Engineer: The target is an endolysin, or possibly one domain of it: MAVITPQQAGGKNVCAFLDMIAYSEGTDNGRQRTNDHGYDVLVGGGLFTGYADHPRKLVELPKLGIKSTAAGRYQLLSRYYDAYKKQLGLKDFSPLSQDLIAIQQIRERRALPLIQAGQFEQAVRQVRNIWASLPGAGYGQHEQKIANLLAAYRNAGGTVAA

The starting minibinder is: DDDISREELLRIVRELIAAFEKDPNSAQPPSASYSAALVRQYKKYLKVDSPLYRRLLEALDLEPIDD

The two are predicted to dock like this:
Amino acid sequence: MAVITPQQAGGKNVCAFLDMIAYSEGTDNGRQRTNDHGYDVLVGGGLFTGYADHPRKLVELPKLGIKSTAAGRYQLLSRYYDAYKKQLGLKDFSPLSQDLIAIQQIRERRALPLIQAGQFEQAVRQVRNIWASLPGAGYGQHEQKIANLLAAYRNAGGTVAA
Amino acid sequence: DDDISREELLRIVRELIAAFEKDPNSAQPPSASYSAALVRQYKKYLKVDSPLYRRLLEALDLEPIDD
Repeated sequence: MAVITPQQAGGKNVCAFLDMIAYSEGTDNGRQRTNDHGYDVLVGGGLFTGYADHPRKLVELPKLGIKSTAAGRYQLLSRYYDAYKKQLGLKDFSPLSQDLIAIQQIRERRALPLIQAGQFEQAVRQVRNIWASLPGAGYGQHEQKIANLLAAYRNAGGTVAA
Repeated sequence: DDDISREELLRIVRELIAAFEKDPNSAQPPSASYSAALVRQYKKYLKVDSPLYRRLLEALDLEPIDD
């Protein structure tokens, strides 16, 4: 579960939404090996140690023919970490810093008020371009995926408006 | 497959590249999962031995695997 408190995040629904993203990204889903709720996970499933900085480890993904630096609970690339660290005045890559960056990304997509109001499906639609594990527009498996995400969100304590 | 069209892919790719090259610090960052999905979609329609692919990878902060 996310380390940010509901008060710091802007409500319990925001914390639950972060947990849903981590479930969807596979970093905190009960199956990924982790010593710290997914905050220490590299792309590809390996782990890193220490939160003083983004690990900046370039991991090979042979099936895709690329290398990536994605790391942490929400799989942030090192270049984008550098931008958000500066923008938010962060000093490290701690679990709290990772949560604050993810919330800022949610805010930039105008999803934060939707989450706070319990408008879950609308909020997921606003952020799906950030986390591709969330349902994409226009293909037929969309509704089954959203139901699984809704279950993860509710299991984390999130509420949905009527 | 449940994919976007080639034309829509090219639009997304060009928009990402343009935003990054205009102002790398202001561009909306994609996640690793989004970036991987986009690379997967690119490979369905387009050649990876191209300047377009290299510019896309740079905008996504990815590197190709070299032999």

Analyst: Every structure and binding effect here is a computational prediction rather than a laboratory measurement.

Engineer: Take the binder's Leu60 to Trp. Which bin does it belong in: stronger binder, weaker binder, or no change?

Analyst: Weaker binder, by prediction. Leu60 sits in the binder's third helix and only grazes the target's Leu77 and Tyr80. With Trp, the complex cannot be modelled reliably. Perhaps the large indole ring lacks room, so the starting sequence remains the working design.

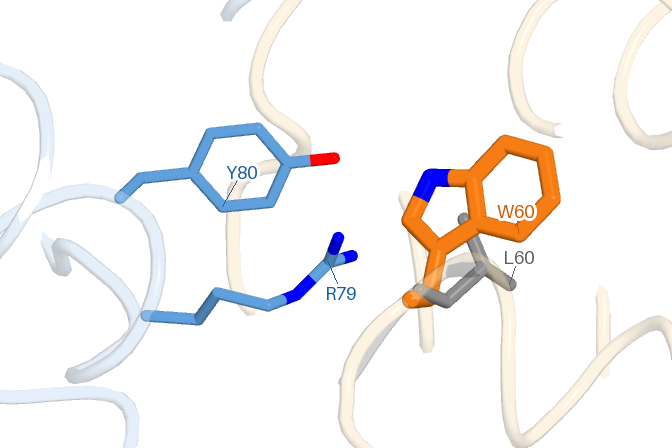
Leu60 to Trp near the target's Arg79 and Tyr80, with the old side chain gray, the new one orange and target residues blue. Here and below, any dashes link polar atoms that lie close in one sampled model; the text follows the consensus of the predictions, so the two can differ.

Engineer: In which direction does Leu62 to Asn push binding?

Analyst: Downward, in the prediction. Leu62, in the binder's tail, rests against Ile66 and Ser68 on a target strand. Asn is similar in size but polar, and leaves the binding mode uncertain. The site probably needs a hydrophobic side chain to cover Ile66, and Leu stays.

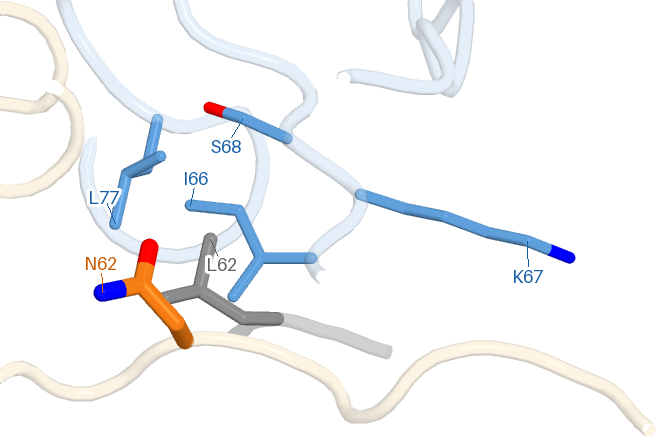
Leu62 to Asn beside the target's Ile66, Lys67, Ser68 and Leu77.

Engineer: Is the Pro30 to Ile variant a stronger binder than the working design?

Analyst: Yes, it is predicted to be stronger. Both residues lie against the target's Tyr80 from the loop before the binder's second helix, but the binder's Gln28 now adds a backbone hydrogen bond to Tyr80. Removing proline's ring may let the loop settle differently. Ile30 joins the working design.

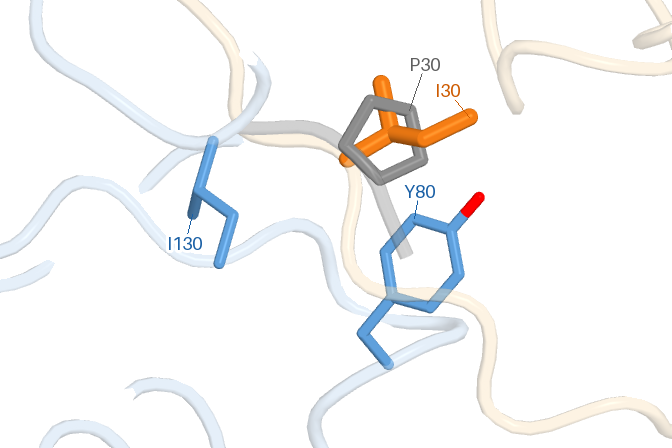
Pro30 to Ile beside the target's Tyr80 and Ile130.

Engineer: Is binding lower or higher after Asp3 to Ser?

Analyst: Neither; computed binding is essentially the same. Asp3, near the binder's N-terminus, has no lasting contact, and Ser just brushes the target's Gly138. The binder's Glu63 gains a contact with the target's Lys67, without evident benefit. Asp3 stays.

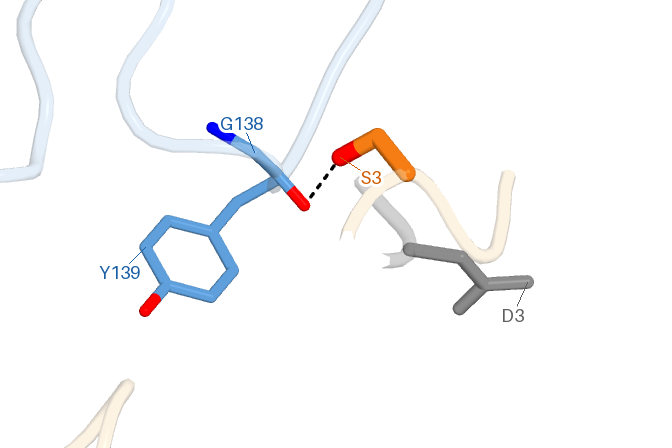
Asp3 to Ser near the target's Gly138 and Tyr139.

Engineer: Does Ile30 to Gln give a stronger or weaker binder?

Analyst: Neither; it is expected to be about on par. Ile sits against the target's Tyr80, whereas Gln only skims Leu77, Tyr80 and Ile130. Elsewhere, the binder's Asp2 hydrogen-bonds to the target's Gly140, backbone to backbone, and the binder's Ile12 meets the target's Tyr139. Since a polar residue does as well, the earlier gain may owe more to losing proline than to adding a greasy side chain. Ile30 is retained.

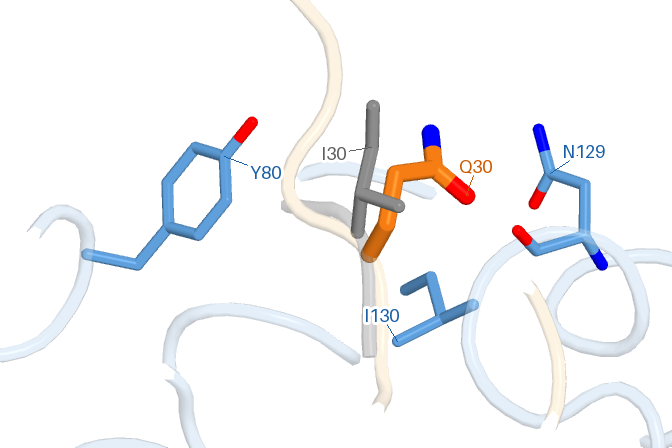
Ile30 to Gln beside the target's Tyr80, Asn129 and Ile130.

Engineer: Choose one label for Gln28 to His together with Tyr53 to Glu: beneficial, detrimental, or neutral.

Analyst: Detrimental, with a large predicted loss. Gln28 supplies the loop's backbone hydrogen bond to the target's Tyr80, while Tyr53, in the third helix, lightly touches the target's Leu64, Gly65 and Ile66. The variant has no dependable docked arrangement. His could disturb the loop, or Glu could put charge beside a hydrophobic surface, but the effects cannot be separated. Both edits are dropped.

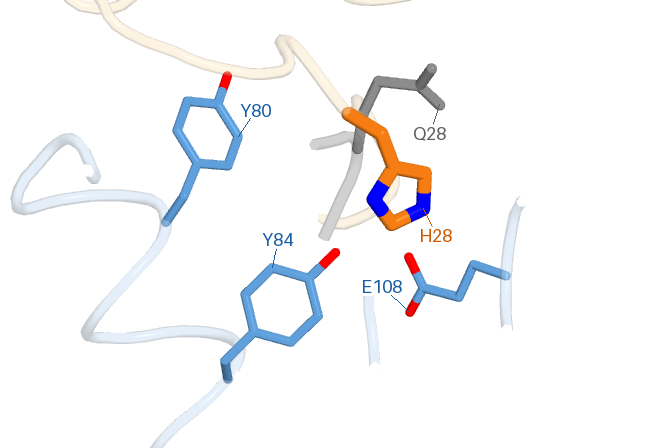
Gln28 to His near the target's Tyr80, Tyr84 and Glu108.

Engineer: Where does Phe20 to Tyr fall: stronger, weaker, or no change?

Analyst: No change is predicted. From the binder's first helix, either ring lies against the target's Arg79. Aromatic faces suit arginine's flat, charged end, and the added hydroxyl seems to contribute little. Phe20 stays.

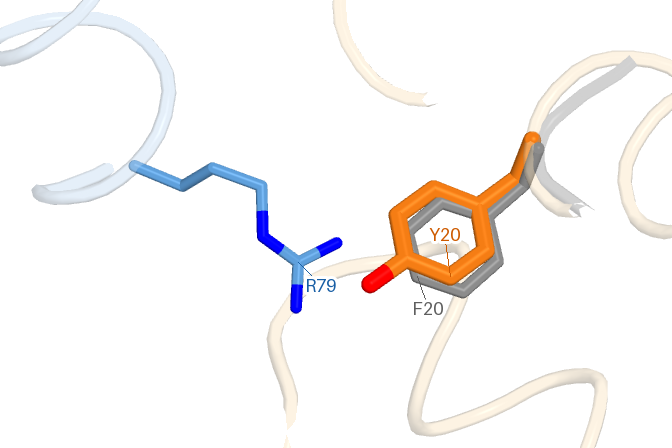
Phe20 to Tyr beside the target's Arg79.

Engineer: Which way do Ser35 to Arg and Val39 to Ile together move binding?

Analyst: Downward, as modelled. Both are in the binder's second helix, where Ser35 grazes the target's Leu77 and Val39 leans on its Ile66. After the edits, the binder's placement is uncertain. Both side chains grow, so crowding is plausible, though neither can be blamed alone. The pair is discarded.

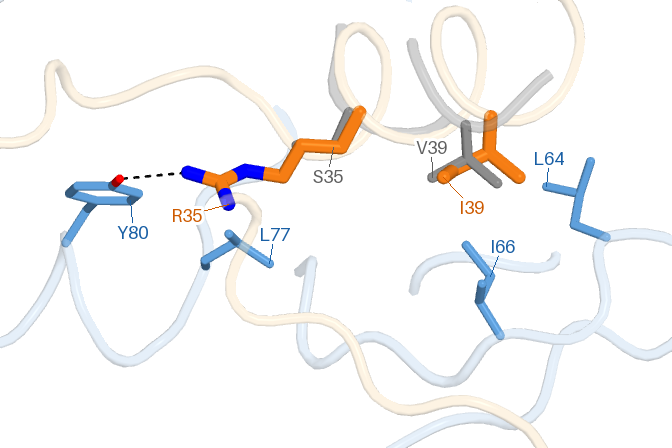
Ser35 to Arg and Val39 to Ile near the target's Leu64, Ile66, Leu77 and Tyr80.

Engineer: Does Ala59 to Tyr bind more strongly than the working design?

Analyst: No, the prediction is weaker. Ala59, late in the third helix, hydrogen-bonds through its backbone to the target's Arg79. With Tyr, no trustworthy complex emerges. A bulky ring may obstruct the close approach that bond requires, so Ala stays.

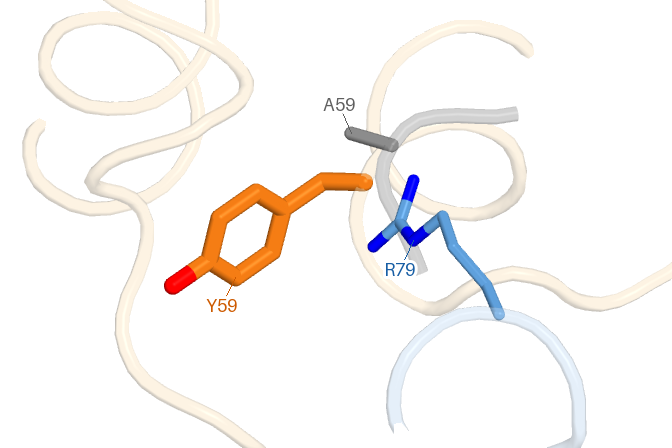
Ala59 to Tyr beside the target's Arg79.

Engineer: After Ser35 to Ile on its own, is binding lower or higher?

Analyst: Lower, by computation. Ser's light contact with the target's Leu77 gives way to an unresolved binding mode, although Ile might seem a natural partner for leucine. Both variants that enlarge position 35 lose ground, suggesting limited space or a role for the small hydroxyl. Ser35 remains.

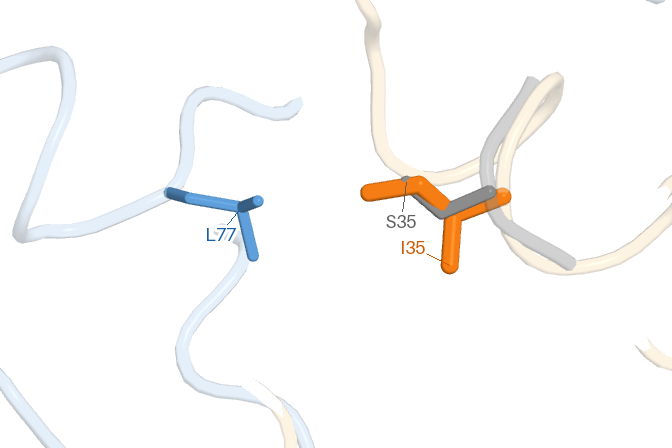
Ser35 to Ile beside the target's Leu77.

Engineer: Is the Glu58 to Leu variant stronger or weaker?

Analyst: Neither; its predicted binding is about level. This third-helix position hydrogen-bonds to the target's Arg79 through the backbone, which Leu does too, so the negative charge appears dispensable. The binder's Ile4 also picks up the target's Tyr139, to no clear advantage. Glu58 stays.

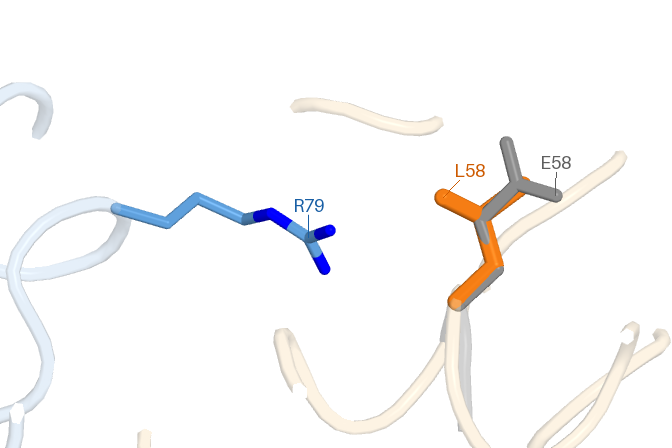
Glu58 to Leu beside the target's Arg79.

Engineer: Would you call Ser33 to Pro beneficial, detrimental, or neutral?

Analyst: Detrimental, according to the prediction. Ser33, early in the second helix, hydrogen-bonds to the target's Glu25 and nestles against its Leu134. With Pro, the complex cannot be placed with confidence. Proline has neither a hydroxyl nor a backbone NH to offer a carboxylate, which could explain the loss. Ser33 is kept.

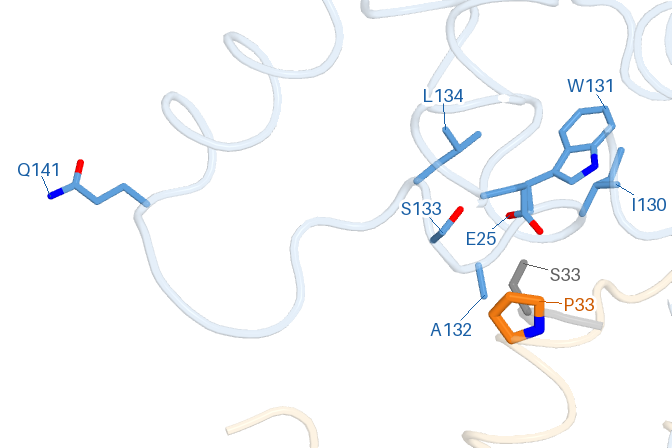
Ser33 to Pro near the target's Glu25, Ala132 and Leu134.

Engineer: Sort Asp2 to Gly, combined with Phe20 to Tyr: stronger, weaker, or no change?

Analyst: No change in expected binding. The binder's Asp2 lies near the target's like-charged Glu143. Gly removes that pairing and makes backbone hydrogen bonds with the target's Tyr139 and Gly140, while Tyr20 keeps the contact with Arg79. That looks favorable, so the contacts don't explain the flat result. Neither edit is carried forward.

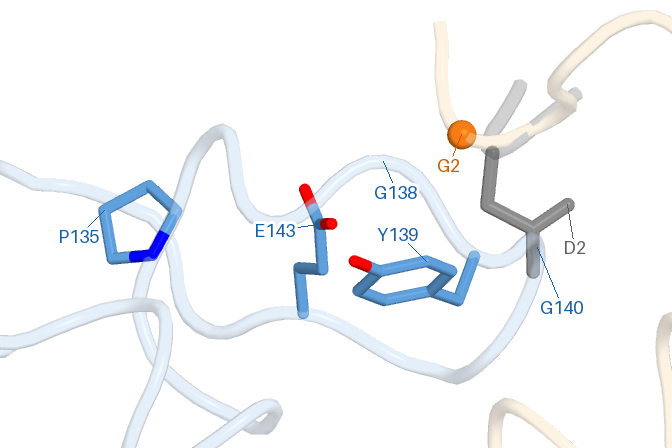
Asp2 to Gly near the target's Tyr139, Gly140 and Glu143.

Engineer: In which direction do Lys22 to Arg and Ala36 to Phe push binding?

Analyst: Upward, by a large predicted margin. Position 22, in the first helix, has no stable target contact with either residue. In the second helix, Ala36 hardly reaches the target's Leu64, whereas Phe fits against Val43, Leu61, Leu64, Ile66 and Ser68, a mostly hydrophobic patch well suited to an aromatic ring.

Elsewhere, the binder's Ala27 meets the target's Ala83 and Tyr84, its Ile4 meets Tyr139, and its Gln28 loses the bond to Tyr80. The contacts point toward Phe36, but the edits arrive together, so its share is unproven. Both enter the working design.

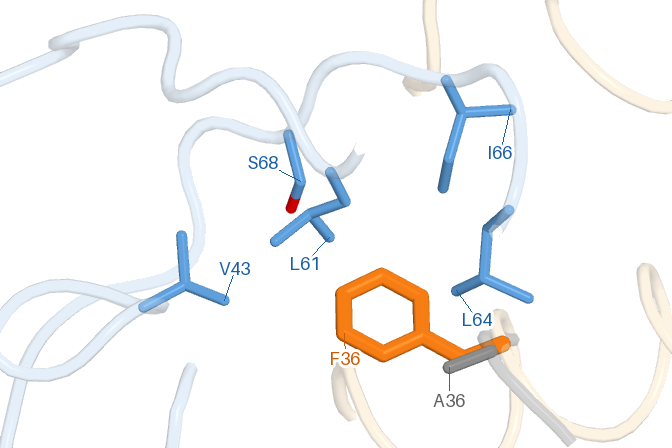
Ala36 to Phe among the target's Val43, Leu61, Leu64, Ile66 and Ser68.

Engineer: Is the Ala37 to Phe variant stronger than this working design?

Analyst: Yes, stronger in the prediction. Ala37, also in the second helix, touches the target's Tyr139. Phe instead covers the target's Ala132, which the binder's Tyr34 now contacts too. The binder's Ile4 and Tyr34 leave Tyr139, and its Arg40 loses a hydrogen bond to the target's Gln141. Burying the small, nonpolar Ala132 under aromatic rings may outweigh those losses. Phe37 is carried forward.

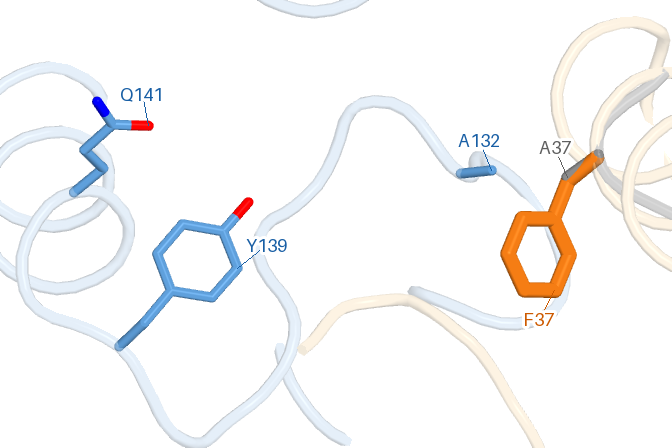
Ala37 to Phe near the target's Ala132, Tyr139 and Gln141.

Engineer: Is binding lower or higher after Phe36 to Arg?

Analyst: Much lower, as predicted. Arg still reaches the target's Val43, Leu61 and Leu64, but gives up Ile66 and Ser68. The binder's Pro29 and Val39 gain contacts with the target's Tyr80 and Ile66, respectively, while its Ala27 leaves Ala83 and Tyr84, and its Gln28 loses a backbone bond to Tyr84. A flexible, charged side chain probably fills this greasy patch poorly and is costly to bury. Phe36 stays.

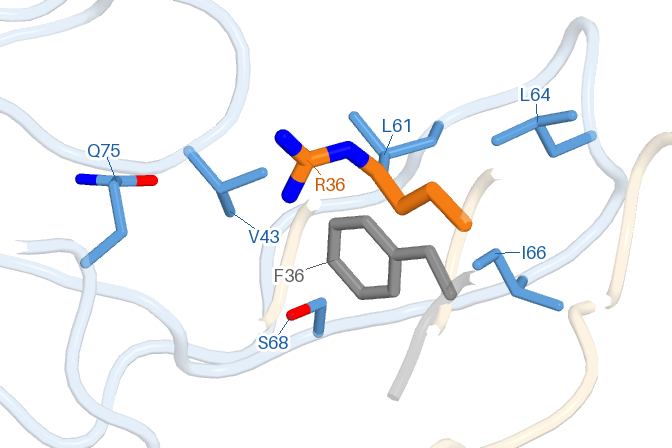
Phe36 to Arg among the target's Val43, Leu61, Leu64, Ile66, Ser68 and Gln75.

Engineer: Which design is best overall?

Analyst: The one carrying Lys22 to Arg, Pro30 to Ile, Ala36 to Phe and Ala37 to Phe. It is predicted to bind far better than the start, with a confidently modelled interface.

Its sequence is: DDDISREELLRIVRELIAAFERDPNSAQPISASYSFFLVRQYKKYLKVDSPLYRRLLEALDLEPIDD

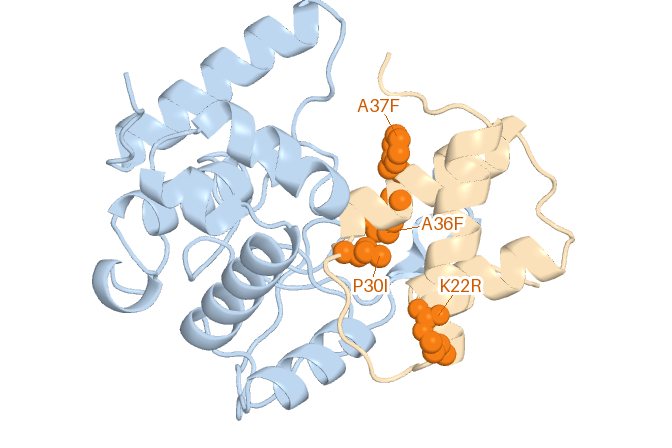
The final complex, with the target pale blue, the binder pale orange and side chains that differ from the start as orange spheres.

Engineer: What does this target want from a binder?

Analyst: The predictions favor hydrophobic coverage, with Phe at binder position 36 against the target's Val43, Leu61, Leu64 and Ile66, Phe at 37 over Ala132, and Leu at 62 beside Ile66. They also favor Ser33 as a hydrogen-bond partner for the target's Glu25, and Ile or Gln over proline at binder position 30, near the target's Tyr80. Either Phe or Tyr at binder position 20 suits the target's Arg79.

Backbone hydrogen bonds complete the modelled interface, linking the binder's Ser31 and Ala32 to the target's Ile130 and Gln75, its Glu58 and Ala59 to Arg79, and its Glu63 and Ile65 to the target strand at Lys67 and Gly65. The edits tried at binder positions 2, 3 and 58 make little predicted difference.

The predictions argue against positive charge at binder position 36, a polar replacement at 62, proline at 33, and added bulk at 35, 59 or 60. A light contact does not always mean spare room: larger side chains are favored at 36 and 37 when they are Phe, yet those tried at 35 and 60 are disfavored.